Nanobody design against interleukin-21

This site on interleukin-21 posed a problem of mixed chemistry. On a largely helical surface, leucine and methionine side chains that suit a nonpolar partner lay among serines, glutamines and charged residues that are costly to bury without hydrogen bonds. All structures and binding effects described here came from computation, not measurement.

Target sequence: MKLVALCLFAVCCSSLANTSTVLNQVRKLREVQKELNDVKDTVLKSDKMFNAPPQDIEDGCCLSALKCFRTNLEIDAAEKPQRKLYRSLRNPLTESALAFCTSENNSTCQSCDSLPKVSGREFFNRLESLIQMGLSNLSMN

Starting nanobody sequence: QVQLQESGGGLVQPGGSLRLSCAASGSVSNILVMGWYRQPPGKQREWVATIISRGHTWYADSVKGRFAISRDNAKNTVYLQMNDLKPEDTAVYYCNALTITEDSWGQGTQVTVSS

In silico complex, binder last:
């Protein structure tokens, strides 16, 4: 066994893991989109207001935004569609699919508590935009 | 299924402009993301621009400020306005749509920028 062979093996395994991870990330984000669609009717009937990340999320702040969206979802009294969505937003594949938009300087991201409250429609539209941005980024490669 | 048809390609001088169109048909309500990609001669396909369902847009650095992607929902058509064209913009341009279940691609339209 030589150092060169070990390096080539590590590169090959990393490449295979990246391909499988990307396919699983795309599948997970499509699943999240379906779950968002299921929630839309419930949101149209609700008066609830949510803290939401801005529509134009700063580069490097996608994971911070995802966590804020999760925090604002209630799971104790949520109907079945919201509970499924909440679980999918916690999935490591969802988090890793948005990691491309994470910088070393993410301390500049706004805290979730400081964000204004918006309607349920706007909250879920902004969450949907984040998911679609992740899908677009995965398709670039 | 979604079907995509590109049009608007052609031959143009450096500094000129073209507008590409991508007409979508079929299950168009399932479209989440639309974009343009290009394949320069002898090179791999590369991303150019993206538009999502709420209308937000992103661009590759090489085209930022010169190209603009837009959408006409009534016509189910996405456009790529290409200004200040350069020889390195010569490529086959492909429209892409990401749906809830699958990706769809057009057949491509040739853009040639030469003096």
């Amino acid at each position: 066994m030589k150092l060169v062979a070990l390096c080539l093996f590590a590169v090959c395994c990393s490449s295979l893991a990246n391909t499988s991870t990307v396919l699983n990330q795309v599948r997970k984000l499509r699943e999240v989109q379906k779950e968002l669609n299921d929630v839309k009717d419930t949101v149209l009937k609700s008066d609830k207001m949510f803290n939401a990340p801005p529509q134009d999320i700063e580069d490097g702040c996608c994971l911070s935004a995802l966590k804020c969206f999760r925090t604002n979802l209630e799971i104790d009294a949520a109907e079945k569609p919201q509970r499924k969505l909440y679980r999918s937003l916690r999935n490591p594949l969802t988090e890793s699919a948005l990691a491309f938009c994470t910088s070393e300087n993410n301390s500049t991201c706004q805290s979730c508590d400081s964000l204004p409250k918006v309607s349920g429609r706007e909250f879920f539209n902004r969450l949907e935009s984040l998911i679609q941005m992740g899908l677009s980024n995965l398709s670039m490669n | 299924q979604v079907q995509l048809q590109e049009s608007g390609g052609g031959l143009v001088q450096p500094g000129g402009s073209l507008r590409l169109s991508c007409a979508a048909s079929g299950s168009v309500s399932n479209i989440l993301v639309m974009g343009w990609y290009r394949q320069p001669p002898g090179k791999q396909r590369e991303w150019v621009a993206t538009i999502i369902s709420r209308g937000h847009t992103w661009y590759a650095d090489s085209v930022k400020g010169r190209f603009a992607i837009s959408r006409d929902n009534a016509k189910n058509t996405v456009y790529l306005q290409m200004n200040d064209l350069k020889p390195e913009d010569t490529a086959v341009y492909y429209c892409n749509a990401l749906t809830i279940t699958e990706d769809s691609w057009g057949q491509g339209t040739q853009v040639t920028v030469s003096s």

Residues are numbered sequentially along each chain, not by an antibody scheme. Each variant was made from, and compared with, the best design up to that point, called the parent sequence.

Changing L to F at position 32, in CDR1, was strongly disfavored by the calculation. The leucine had rested against target Q33 and Q132, whereas the variant could not be placed reliably. The larger, rigid ring may have been hard to accommodate there.

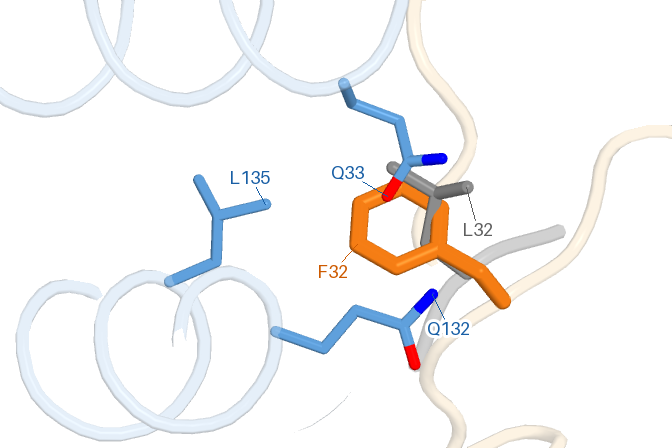
L to F at position 32, overlaid on the parent's pose, with the old side chain gray, the new one orange and target Q33, Q132 and L135 blue. These views use one predicted model apiece and draw its polar contacts as dashes; a bond that most other predictions lack is treated as absent in the text.

T to I at position 101, in CDR3, was predicted to be highly deleterious. The threonine had only grazed target R30 and K34, so its contacts did not explain why the binding mode became uncertain.

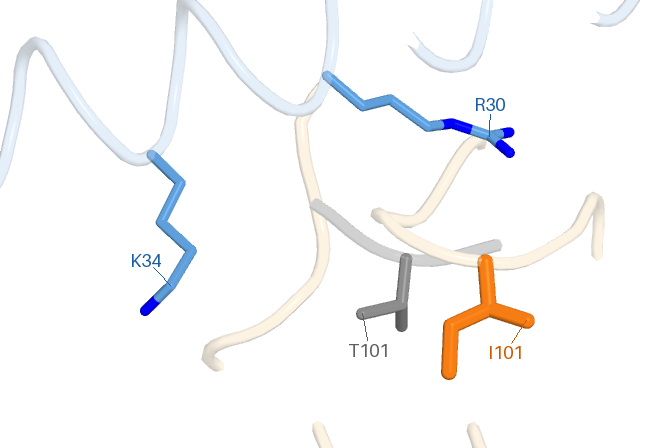
T to I at position 101, with target R30 and K34.

L to P at position 98, also in CDR3, was heavily disfavored. The leucine had lain against target L135 and S139, and no dependable complex emerged with proline, which probably offered less nonpolar surface and may have distorted the backbone.

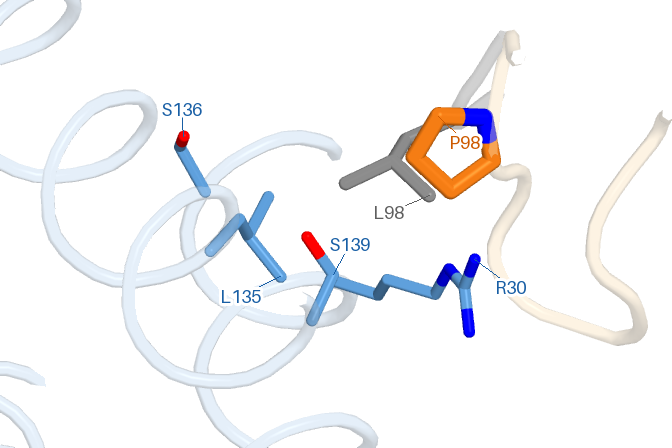
L to P at position 98, overlaid on the parent's pose, with target R30, L135, S136 and S139.

For I to M at position 100, the predicted effect was strongly deleterious. This CDR3 isoleucine had contacted target K34 while its backbone hydrogen-bonded to target R30. The methionine variant had no trustworthy placement, perhaps because an unbranched side chain left the loop less constrained.

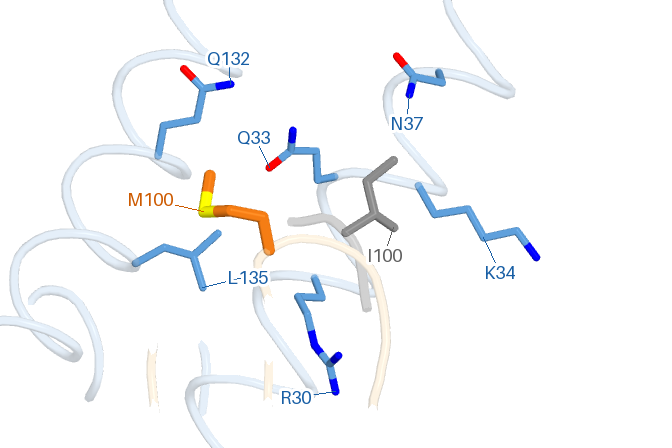
I to M at position 100, with target residues including R30, Q33 and K34.

Pairing L to F at position 32 with H to Y at position 56, in CDR2, was sharply disfavored. The histidine had touched and hydrogen-bonded to target Q55. The new contacts were uncertain, as with F32 alone, so the tyrosine's role could not be judged.

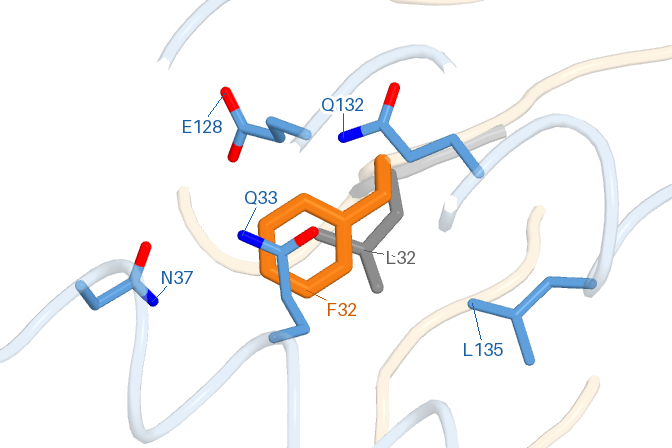
L to F at position 32, overlaid on the parent's pose, with target residues including Q33, Q132 and L135.

D to N at position 103, in CDR3, was predicted to be very deleterious. The aspartate had formed a salt bridge with target R30, which a neutral amide cannot keep. The variant lacked a reliable pose, possibly because asparagine offered nothing in exchange.

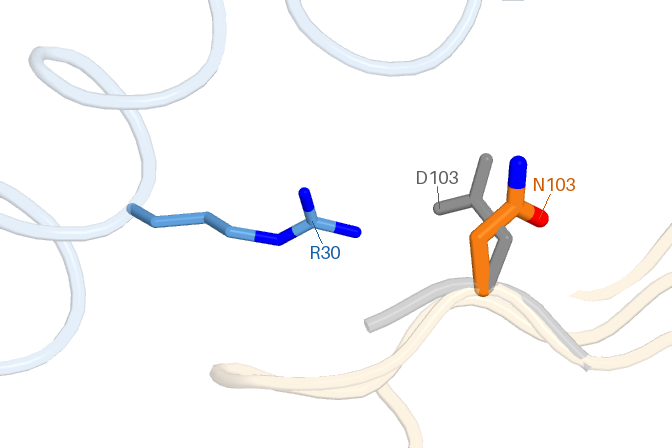
D to N at position 103, overlaid on the parent's pose, with target R30.

Combining L to F at position 32 with I to M at position 100 was strongly disfavored. The original residues had met target Q33, Q132, R30 and K34. As with each change separately, the new contacts could not be established.

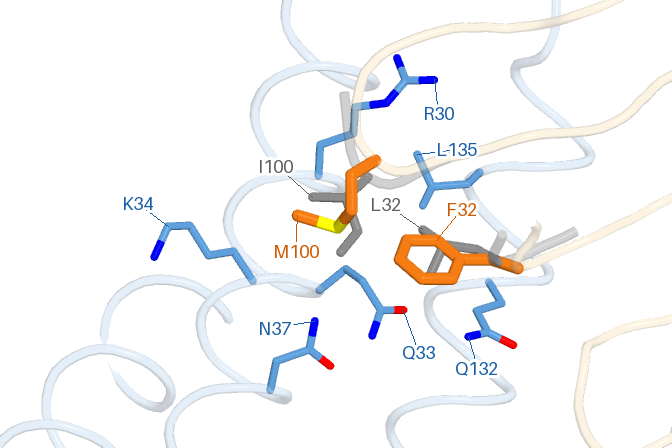
L to F at position 32 and I to M at position 100, with target residues including R30, Q33, K34 and Q132.

I to M at position 100 together with D to I at position 103 was favored by the calculation, and this variant became the parent sequence. M100 kept the backbone hydrogen bond to target R30 and lay along target R30, Q33 and K34. I103 gave up the salt bridge and settled against target S139. Since M100 alone had been deleterious, its effect apparently depended on position 103. I103 was never tested alone, so the gain could be assigned only to the pair.

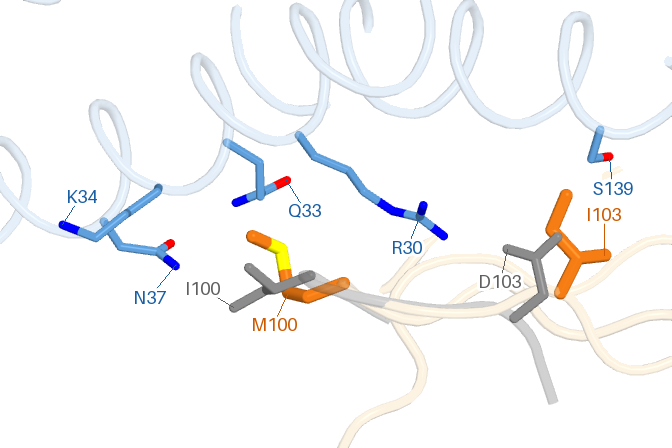
I to M at position 100 and D to I at position 103, with target R30, Q33, K34, N37 and S139.

On this new background, L to F at position 32 with H to Y at position 56 was predicted to be severely deleterious. L32 had contacted target Q33, and H56 target Q55, but the variant had no well-defined position on the target.

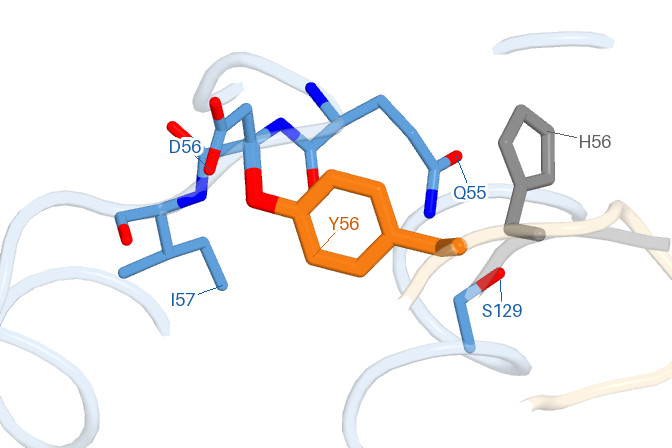
H to Y at position 56, with target Q55, D56, I57 and S129.

By itself, H to Y at position 56 was predicted to be neutral and was not carried forward. Tyrosine leaned on target Q55 much as histidine had, suggesting that either ring served there and that F32 had driven the preceding loss.

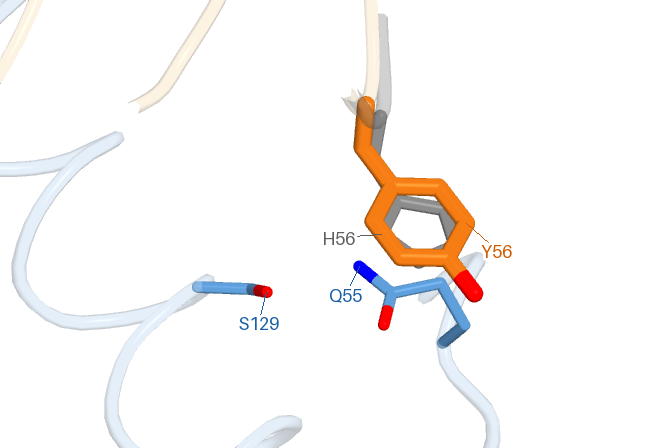
H to Y at position 56, with target Q55 and S129.

L to F at position 32 with I to G at position 52, in CDR2, was disfavored. F32 reached target Q132 and L135 as well as Q33, but glycine only brushed Q132, where isoleucine had covered target S129 and Q132. Binder H56 gained contact with target N125 and a hydrogen bond to S129, while binder V33 lost contact with target S136. Removing the isoleucine may have let the interface shift to admit the ring, at a cost in packing.

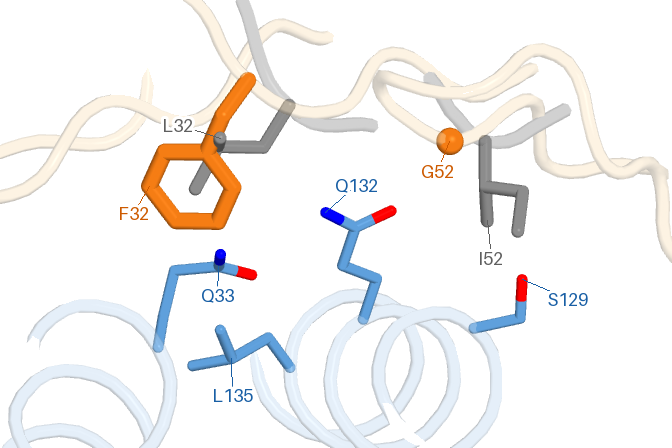
L to F at position 32 and I to G at position 52, with target Q33, S129, Q132 and L135.

Made alone in the same parent sequence, L to F at position 32 was predicted to be highly deleterious. Leucine's contact with target Q33 gave way to an uncertain binding mode, so the CDR3 changes had apparently not made room for the ring.

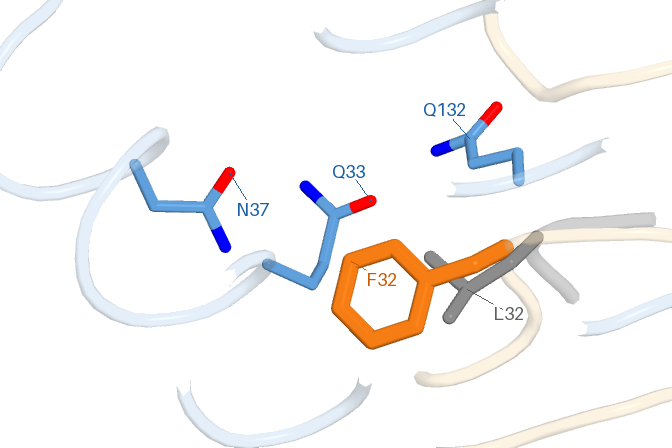
L to F at position 32, with target Q33, N37 and Q132.

When T to I at position 101 was made on this background, the calculation strongly disfavored it. The threonine had made only glancing contact with target R30, which left the loss of a credible pose unexplained.

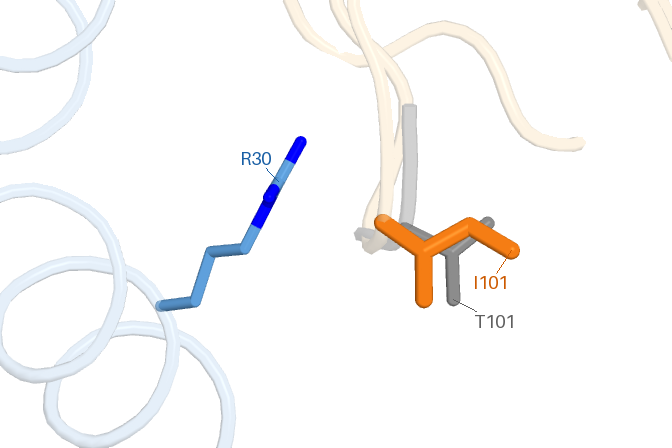
T to I at position 101, overlaid on the parent's pose, with target R30.

M to D at position 100 with I to V at position 103 was heavily disfavored. M100 had spanned target R30, Q33 and K34, and I103 had met target S139, but the shorter replacements could not be positioned with confidence. Lost packing may have outweighed any attraction between aspartate and the target's basic residues, although neither change was isolated.

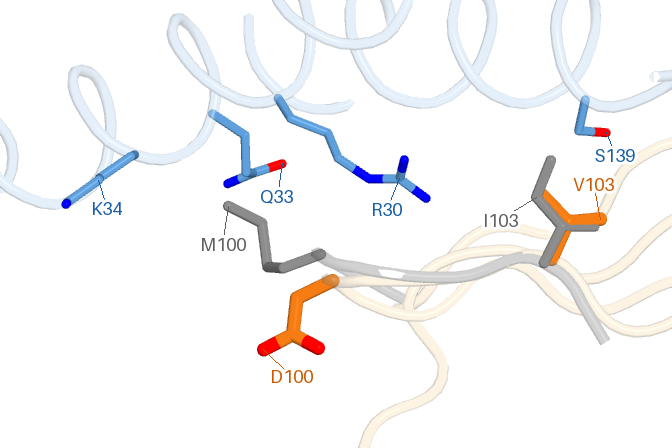
M to D at position 100 and I to V at position 103, with target R30, Q33, K34 and S139.

I to N at position 52 was predicted to be beneficial and was carried forward. Where isoleucine had simply rested on target S129 and Q132, asparagine hydrogen-bonded to both, suggesting that a similarly sized amide better suited this polar patch. Binder H56 also gained packing and a hydrogen bond with target S129, and binder K64 formed a salt bridge with target D59. In exchange, binder S53 lost its hydrogen bonds to target Q132, and binder V33 its contact with target S136.

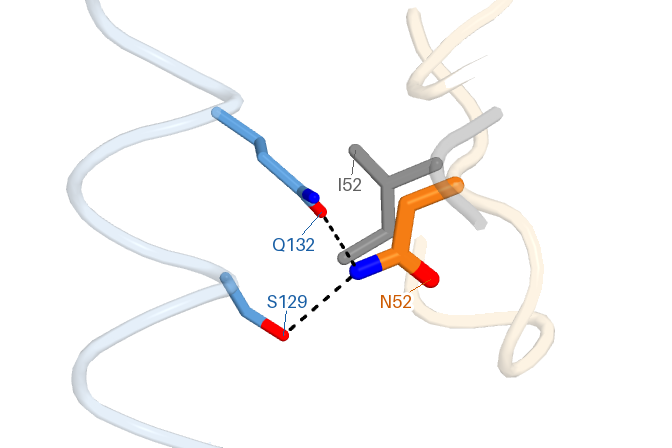
I to N at position 52, with target S129 and Q132.

The best design overall carried N52, M100 and I103. The calculation strongly favored it over the starting nanobody, with moderate confidence in the modelled interface.

Final sequence: QVQLQESGGGLVQPGGSLRLSCAASGSVSNILVMGWYRQPPGKQREWVATINSRGHTWYADSVKGRFAISRDNAKNTVYLQMNDLKPEDTAVYYCNALTMTEISWGQGTQVTVSS

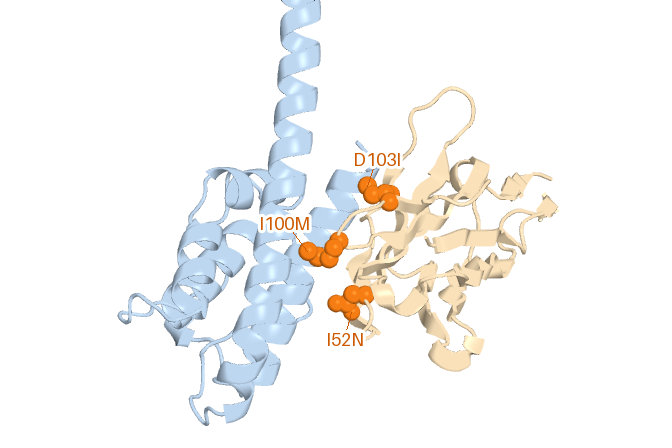
The final complex, with the target pale blue, the binder pale orange and the side chains that differ from the start as orange spheres.

Overall, the predictions favored a binder with hydrogen-bonding groups in CDR2 and nonpolar packing in CDR3. They preferred a small amide at position 52, facing target S129 and Q132, and accepted histidine or tyrosine at 56, although tyrosine was not tested alongside N52. In CDR3 they favored leucine at 98 against target L135 and S139, and methionine at 100 paired with isoleucine at 103, with the loop backbone bonded to target R30. Binder Y37, W47, T50 and W58 covered the stretch around target M133, S136 and M140 but were never varied. The predictions argued against phenylalanine at 32, proline at 98, isoleucine at 101, asparagine at 103, methionine at 100 alone, and aspartate at 100 paired with valine at 103.